Interviewer: The target is a DUF86 domain-containing protein from Thermodesulfobacterium: MVYFIRARSYFKYVQDLLKDLHLYKTKPEEFRKKAREIFQTGLKALWSLSQITPPDHPPSFQEIWQKALESVDPEDQEVLLEAKKIVFSEDKEIDEVFNTLKNFSSVIQKTLKPIL

The starting antibody Fv, with heavy (HC) and light (LC) chains each numbered sequentially, is: VH: EVQLVESGGGLVQPGGSLRLSCAASGFTSKFYTTNWVRQAPGKGLEWVGEIRVLGDKSTTHYAESVKGRFTISRDDSKNSLYLQMNSLKTEDTAVYYCARIILYYDKDAGRFSYLAPWGQGTTVTVSS VL: DIVMTQTPLSLSVTPGQPASISCKSSQSLLFEDGRNFLNWVLQKPGQSPQRLIYEASNRDSGVPDRFSGSGSGTDFTLKISRVEAEDVGVYYCMQVLGLVTFGQGTKLEIK

The predicted pose of the binder on its target:
Amino acid sequence: MVYFIRARSYFKYVQDLLKDLHLYKTKPEEFRKKAREIFQTGLKALWSLSQITPPDHPPSFQEIWQKALESVDPEDQEVLLEAKKIVFSEDKEIDEVFNTLKNFSSVIQKTLKPIL
Amino acid sequence: EVQLVESGGGLVQPGGSLRLSCAASGFTSKFYTTNWVRQAPGKGLEWVGEIRVLGDKSTTHYAESVKGRFTISRDDSKNSLYLQMNSLKTEDTAVYYCARIILYYDKDAGRFSYLAPWGQGTTVTVSS
Amino acid sequence: DIVMTQTPLSLSVTPGQPASISCKSSQSLLFEDGRNFLNWVLQKPGQSPQRLIYEASNRDSGVPDRFSGSGSGTDFTLKISRVEAEDVGVYYCMQVLGLVTFGQGTKLEIK
């Protein structure tokens, strides 16, 4: 099933982006753009686990979000909620955003562990 | 090398039940799908259902013609999958294959790929 | 479900002549990394299906180079440049992008 391939590929991209994110700590606008990209790509990794056939049209954010929440353990859903809040906030410190994205990435890794 | 072996086929009366097995040997992972595919005498290949395995989790999907009558289950201790067939009909007469998709990372291509082994088949005959 | 339509359903070929089988899908099989998730399988008489071609155009190990696959998106072709007696059987296209579906099969016979 190619959607498992998609999930693992999205997660690899999340890891690559997160690895380099510290290089943007002195560039706040670019840092926040990358932070949102990490978040959106991570949701797509989780969303991909529920996919059966290609959609006829691009999925909405709400569809991706709902499927991503359902894919993680209930105890980990709070990490996704916090990540959503922080990446769309302009008043959070860069280090706080970075640490929240590391926790977000760890939840995705936990969820995808069988395919890693 | 991955090998799949189906077993459990036989002769059964309409309305009866039968359990098929798909045993795997060789390289395996905790991430794969297994498809049950059948072939009625003189006919083409027909997908019956799948199980998607993600570690301790699994999900199943079925063709409309078998939904509610057939159930796919797993036994990790034996590295085996089962097809429980209930309320069998004469149109369920077929050779039943298991075919697996096994995800792996291809270091040479730098991307994920898959193995797609087929079993040898087991024959189910539903007849009065 | 992704519907696979295969033509022709039967093919009778003089040994040494080419053969061509078409497969069309109701949805694109093209994945975002440029791969098409279409397989060709051959079922020889009395045998189980075996994969010949994966990802539309890649031959499996041991498959003779007279077999070639081509196409992208919704339109795919299997060609045999020179048919041999051992090539008889039923050829199926099989998509693995979504829930697995098969074409109707093409029976290849020697005339």

Designer: All structures and binding effects here are predictions, not measurements, and may be mistaken.

Interviewer: The first step is HC T33I. What does it do?

Designer: HC T33, in CDR-H1, rests against target M1. The mutation makes no appreciable difference in silico, so the starting design remains the incumbent. Isoleucine keeps that contact and reaches target F4, but the extra nonpolar surface apparently adds little here.

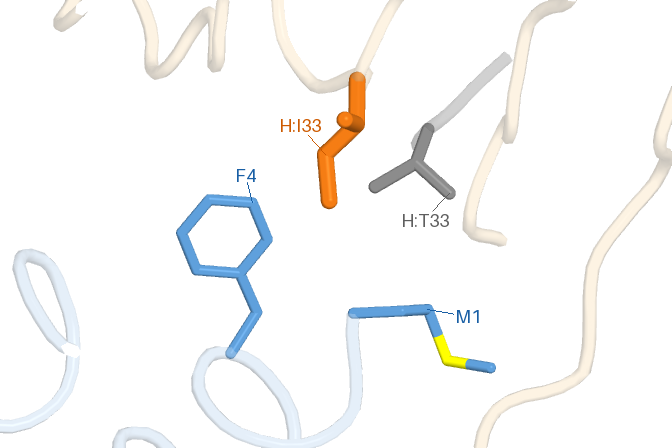
HC T33I beside target M1 and F4, with the old side chain gray, the new one orange and target residues blue. Here and below, any dashes link polar atoms that lie close in one sampled model; the description keeps to bonds found in a majority of the models.

Interviewer: What about LC G98R+L99V, in CDR-L3?

Designer: LC G98 grazes target M1, I52 and T53, while LC L99 lies against I52. The pair is expected to hurt and is dropped. No reliable bound structure emerges. Arginine may crowd a site suited to glycine, or valine may be too short.

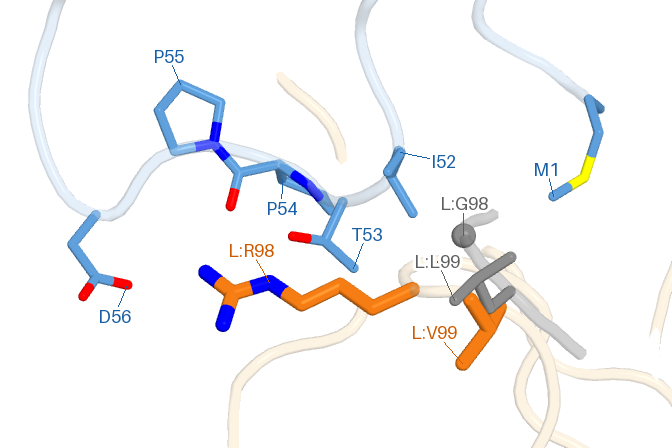
LC G98R+L99V, overlaid on the incumbent's pose, near target M1, I52 and T53.

Interviewer: And HC F31Y+I101T?

Designer: HC F31, in CDR-H1, contacts target F4 and I115, and HC I101, in CDR-H3, brushes target M1. This variant underperforms the incumbent in silico. Its placement is uncertain. Both mutations bring hydroxyls toward nonpolar groups, which could be costly, but their effects can't be separated.

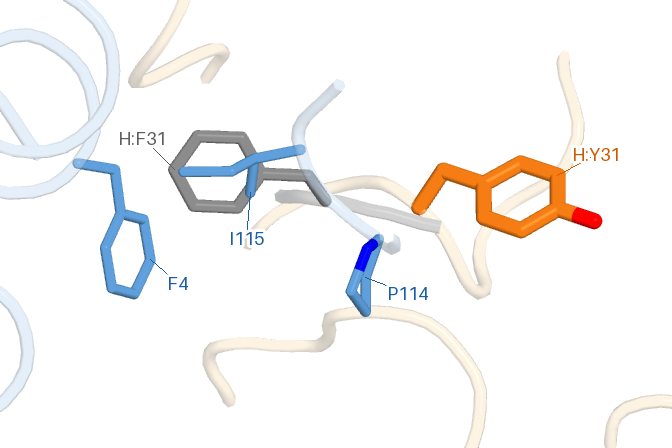
HC F31Y, overlaid on the incumbent's pose, with target F4, P114 and I115.

Interviewer: How does HC K30N + LC F31L fare?

Designer: HC K30, in CDR-H1, has no lasting contact, whereas LC F31, in CDR-L1, covers V2 and R6 on a target helix. The combination is expected to hurt, so the incumbent stays. There is no dependable pose to inspect. Losing the broad aromatic face is a plausible cause, though the lysine could also matter.

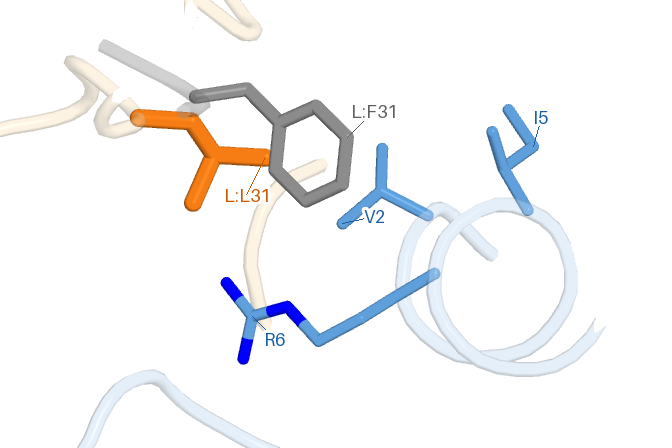
LC F31L, superimposed on the incumbent's pose, with target V2, I5 and R6.

Interviewer: What happens with LC L97Y?

Designer: LC L97, in CDR-L3, touches target V2 and P54. Tyrosine outperforms it in silico, and this design becomes the incumbent. LC Y97 sits against target V2 and Y3, hydrogen-bonds to R6, and forms backbone-to-backbone hydrogen bonds with M1 and V2. LC Q27 also picks up target P54. A ring with a polar tip probably suits this mixed surface and helps seat the loop against the target's N-terminus.

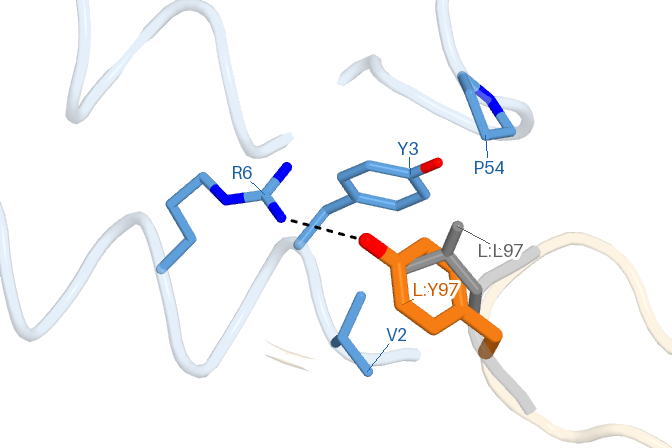
LC L97Y among target V2, Y3, R6 and P54.

Interviewer: Then comes HC Y105A + LC Y97R.

Designer: HC Y105, in CDR-H3, only skims target R8, while LC Y97 holds those N-terminal contacts. The variant underperforms badly in silico, and both tyrosines stay. It has no trustworthy pose. Arginine might be repelled by target R6, and alanine might leave CDR-H3 less well supported.

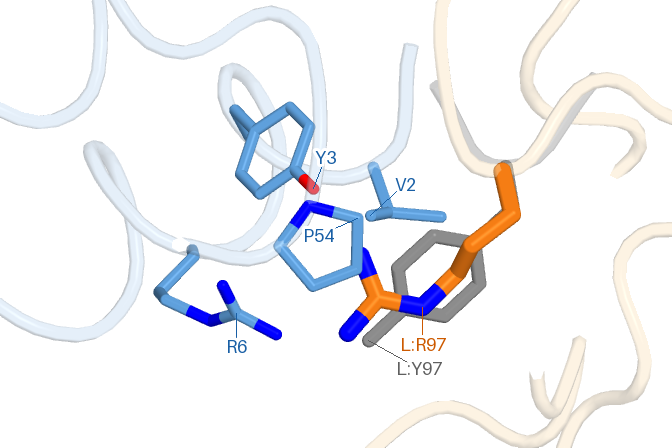
LC Y97R, overlaid on the incumbent's pose, with target V2, Y3, R6 and P54.

Interviewer: What of HC G55F + LC E32D?

Designer: HC G55, in CDR-H2, lightly touches target P114, and LC E32, in CDR-L1, forms a salt bridge with target R6. This step is expected to hurt severely and is set aside. The binding geometry is unresolved. A bulky ring may not fit in glycine's place, or the shorter acid may reach less well.

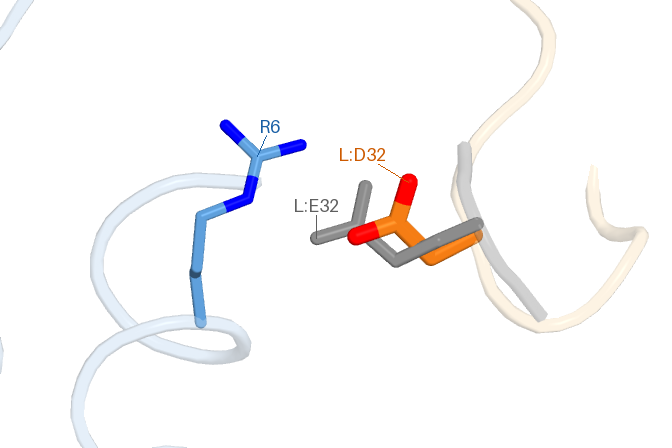
LC E32D with target R6.

Interviewer: And HC F31A+T33I, both in CDR-H1?

Designer: In the incumbent, HC F31 contacts target F4, P114 and I115, and HC T33 touches target M1. The pair outperforms by a wide margin in silico and is carried forward. Alanine retains only target P114, while isoleucine spans target M1, Y3 and F4. HC K30 now meets target P114, and HC R52 gains target Y3 and a hydrogen bond to the target's L49 backbone. Meanwhile, HC L103 loses target M1 and I5, and LC L99 loses a backbone hydrogen bond with target I52.

Removing the ring may let the heavy chain settle more favorably. HC T33I alone was neutral in an earlier background, which points to the alanine or to cooperation between them.

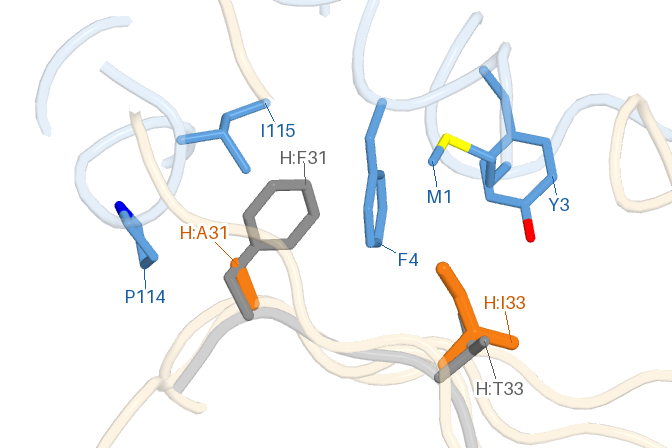
HC F31A+T33I with target M1, Y3, F4, P114 and I115.

Interviewer: What does HC F112L + LC E32D do?

Designer: HC F112, in CDR-H3, leans on target R8 and I115, and LC E32 pairs with target R6. Together the mutations are expected to help, giving a new incumbent. Leucine keeps the ring's partners and adds target I5, while aspartate preserves the salt bridge. LC L99 regains its backbone bond with target I52, though LC Y97 loses its hydrogen bond to target R6.

Leucine may fit the helical surface better, but neither mutation is isolated. Aspartate is tolerated here, which casts suspicion on HC G55F in the earlier pairing.

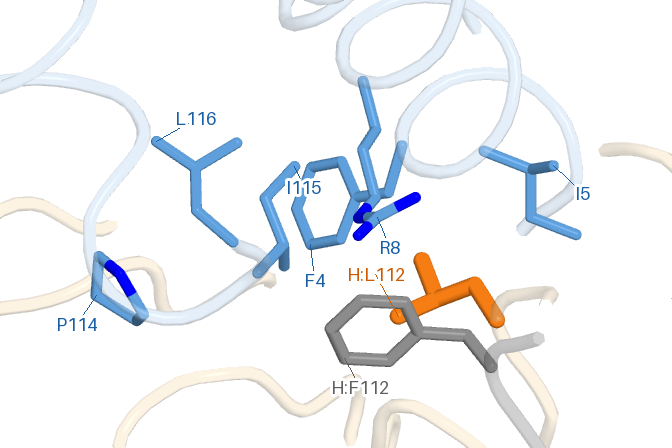
HC F112L with target residues including I5, R8 and I115.

Interviewer: How about HC I33M + LC D32E?

Designer: HC I33 now touches just target M1, and LC D32 bridges to target R6. The result is about level in silico, leaving the incumbent in place. Methionine keeps target M1, both it and HC L54 gain target F4, and glutamate maintains the bridge. Charge seems to matter more than length at LC 32.

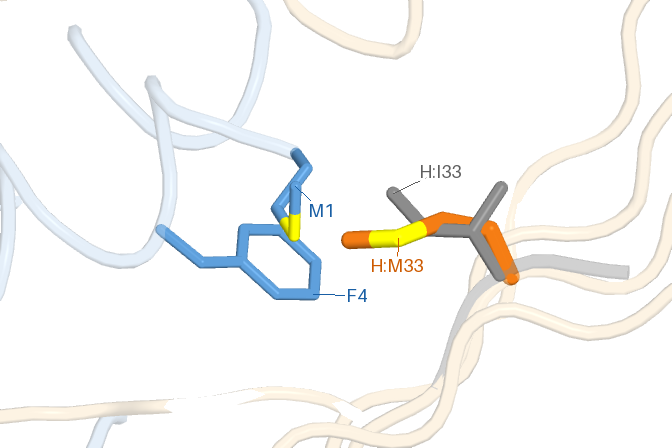
HC I33M beside target M1 and F4.

Interviewer: And HC I101T by itself?

Designer: HC I101 sits against target M1 in the incumbent. Threonine underperforms in silico and isn't kept. It still touches that methionine, and HC L54 gains target F4, so the contacts alone don't explain the drop. A polar hydroxyl may simply be a poor neighbor for the methionine side chain.

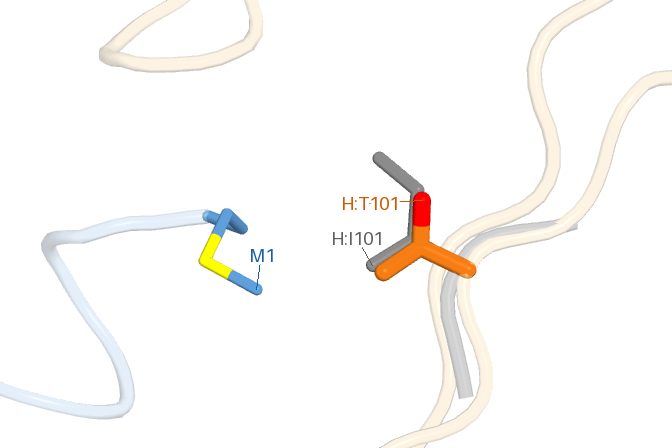
HC I101T next to target M1.

Interviewer: What follows from HC K57I + LC L99Y?

Designer: HC K57, in CDR-H2, lies along target S71, V72 and D73, forming a salt bridge with D73. LC L99 holds target I52 through packing and a backbone hydrogen bond. Replacing them is expected to hurt, so both remain. Isoleucine contacts only target V72, and tyrosine touches target I52 without the backbone bond. Either lost polar interaction could account for the result.

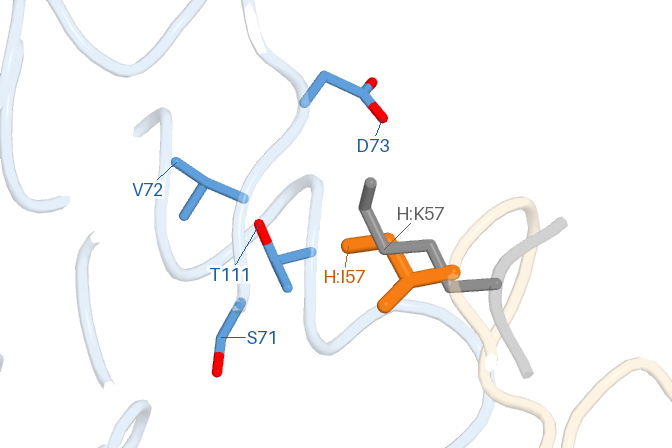
HC K57I with target S71, V72, D73 and T111.

Interviewer: What about HC D108E+L115M, in CDR-H3?

Designer: Neither original residue steadily contacts the target. The variant roughly ties in silico, and the incumbent stands. The replacements make no lasting contact either, which probably explains why these conservative swaps matter so little.

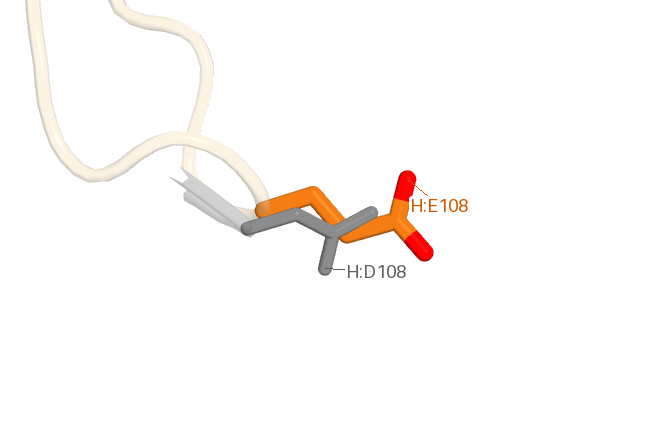
HC D108E, with no target residue near enough to draw.

Interviewer: How does LC R35N do?

Designer: LC R35, in CDR-L1, makes glancing contact with target I5. Asparagine underperforms in silico, so arginine stays. The new residue has no stable contact, HC I101 loses target M1, and LC L99 loses its backbone bond with target I52. The arginine may help position the surrounding loops.

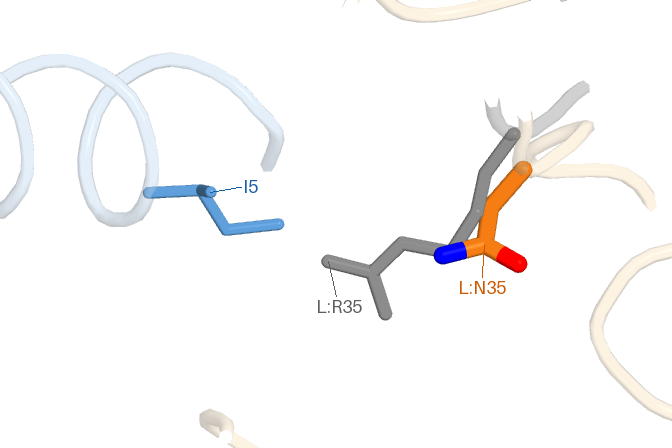
LC R35N near target I5.

Interviewer: And LC D33P, in the same loop?

Designer: LC D33 also just brushes target I5. Proline is expected to hurt and isn't adopted. It doesn't steadily engage the target, HC K57 loses target S71, and the backbone bond between LC L99 and target I52 disappears again. Proline's constrained backbone may reshape CDR-L1 and shift the wider fit.

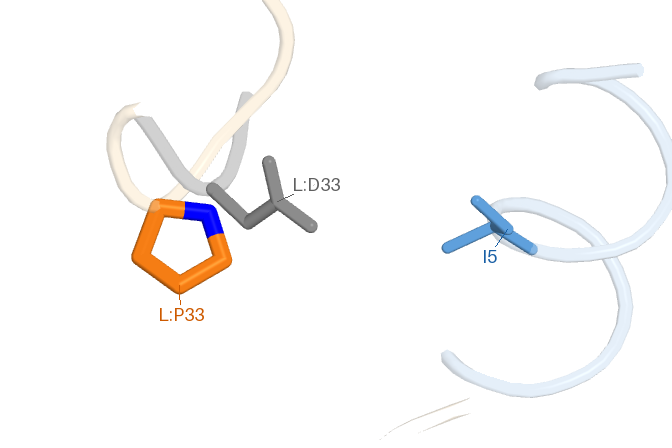
LC D33P near target I5.

Interviewer: Which design ranks best overall?

Designer: The incumbent, with HC F31A+T33I+F112L and LC E32D+L97Y, which far outperforms the start in silico and has a confidently predicted interface: VH: EVQLVESGGGLVQPGGSLRLSCAASGFTSKAYITNWVRQAPGKGLEWVGEIRVLGDKSTTHYAESVKGRFTISRDDSKNSLYLQMNSLKTEDTAVYYCARIILYYDKDAGRLSYLAPWGQGTTVTVSS VL: DIVMTQTPLSLSVTPGQPASISCKSSQSLLFDDGRNFLNWVLQKPGQSPQRLIYEASNRDSGVPDRFSGSGSGTDFTLKISRVEAEDVGVYYCMQVYGLVTFGQGTKLEIK

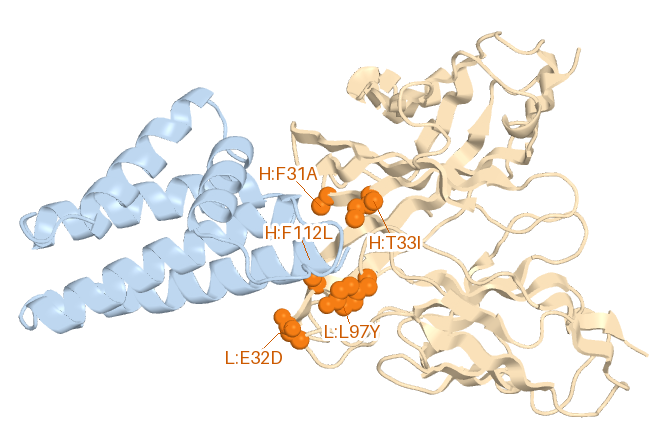
The whole final complex, with the target pale blue, the binder pale orange and side chains differing from the start as orange spheres.

Interviewer: So what does this target want from a binder?

Designer: The predictions favor a largely hydrophobic grip on the target's N-terminus and first helix. That means tyrosine at LC 97, with backbone bonds to target M1 and V2, aromatics at LC 31 and 37, and nonpolar side chains at HC 33, 101 and 112. By target P114, they favor a small residue at HC 31, at least alongside HC I33, with HC L54 covering the neighboring hydrophobic patch. They also favor an acid at LC 32 for target R6, lysine at HC 57 for target D73, and LC L99 against target I52.

They argue against threonine at HC 101, asparagine at LC 35 and proline at LC 33. Less certainly, because the mutations come in pairs, they disfavor arginine at LC 97 and bulky replacements for HC G55 or LC G98.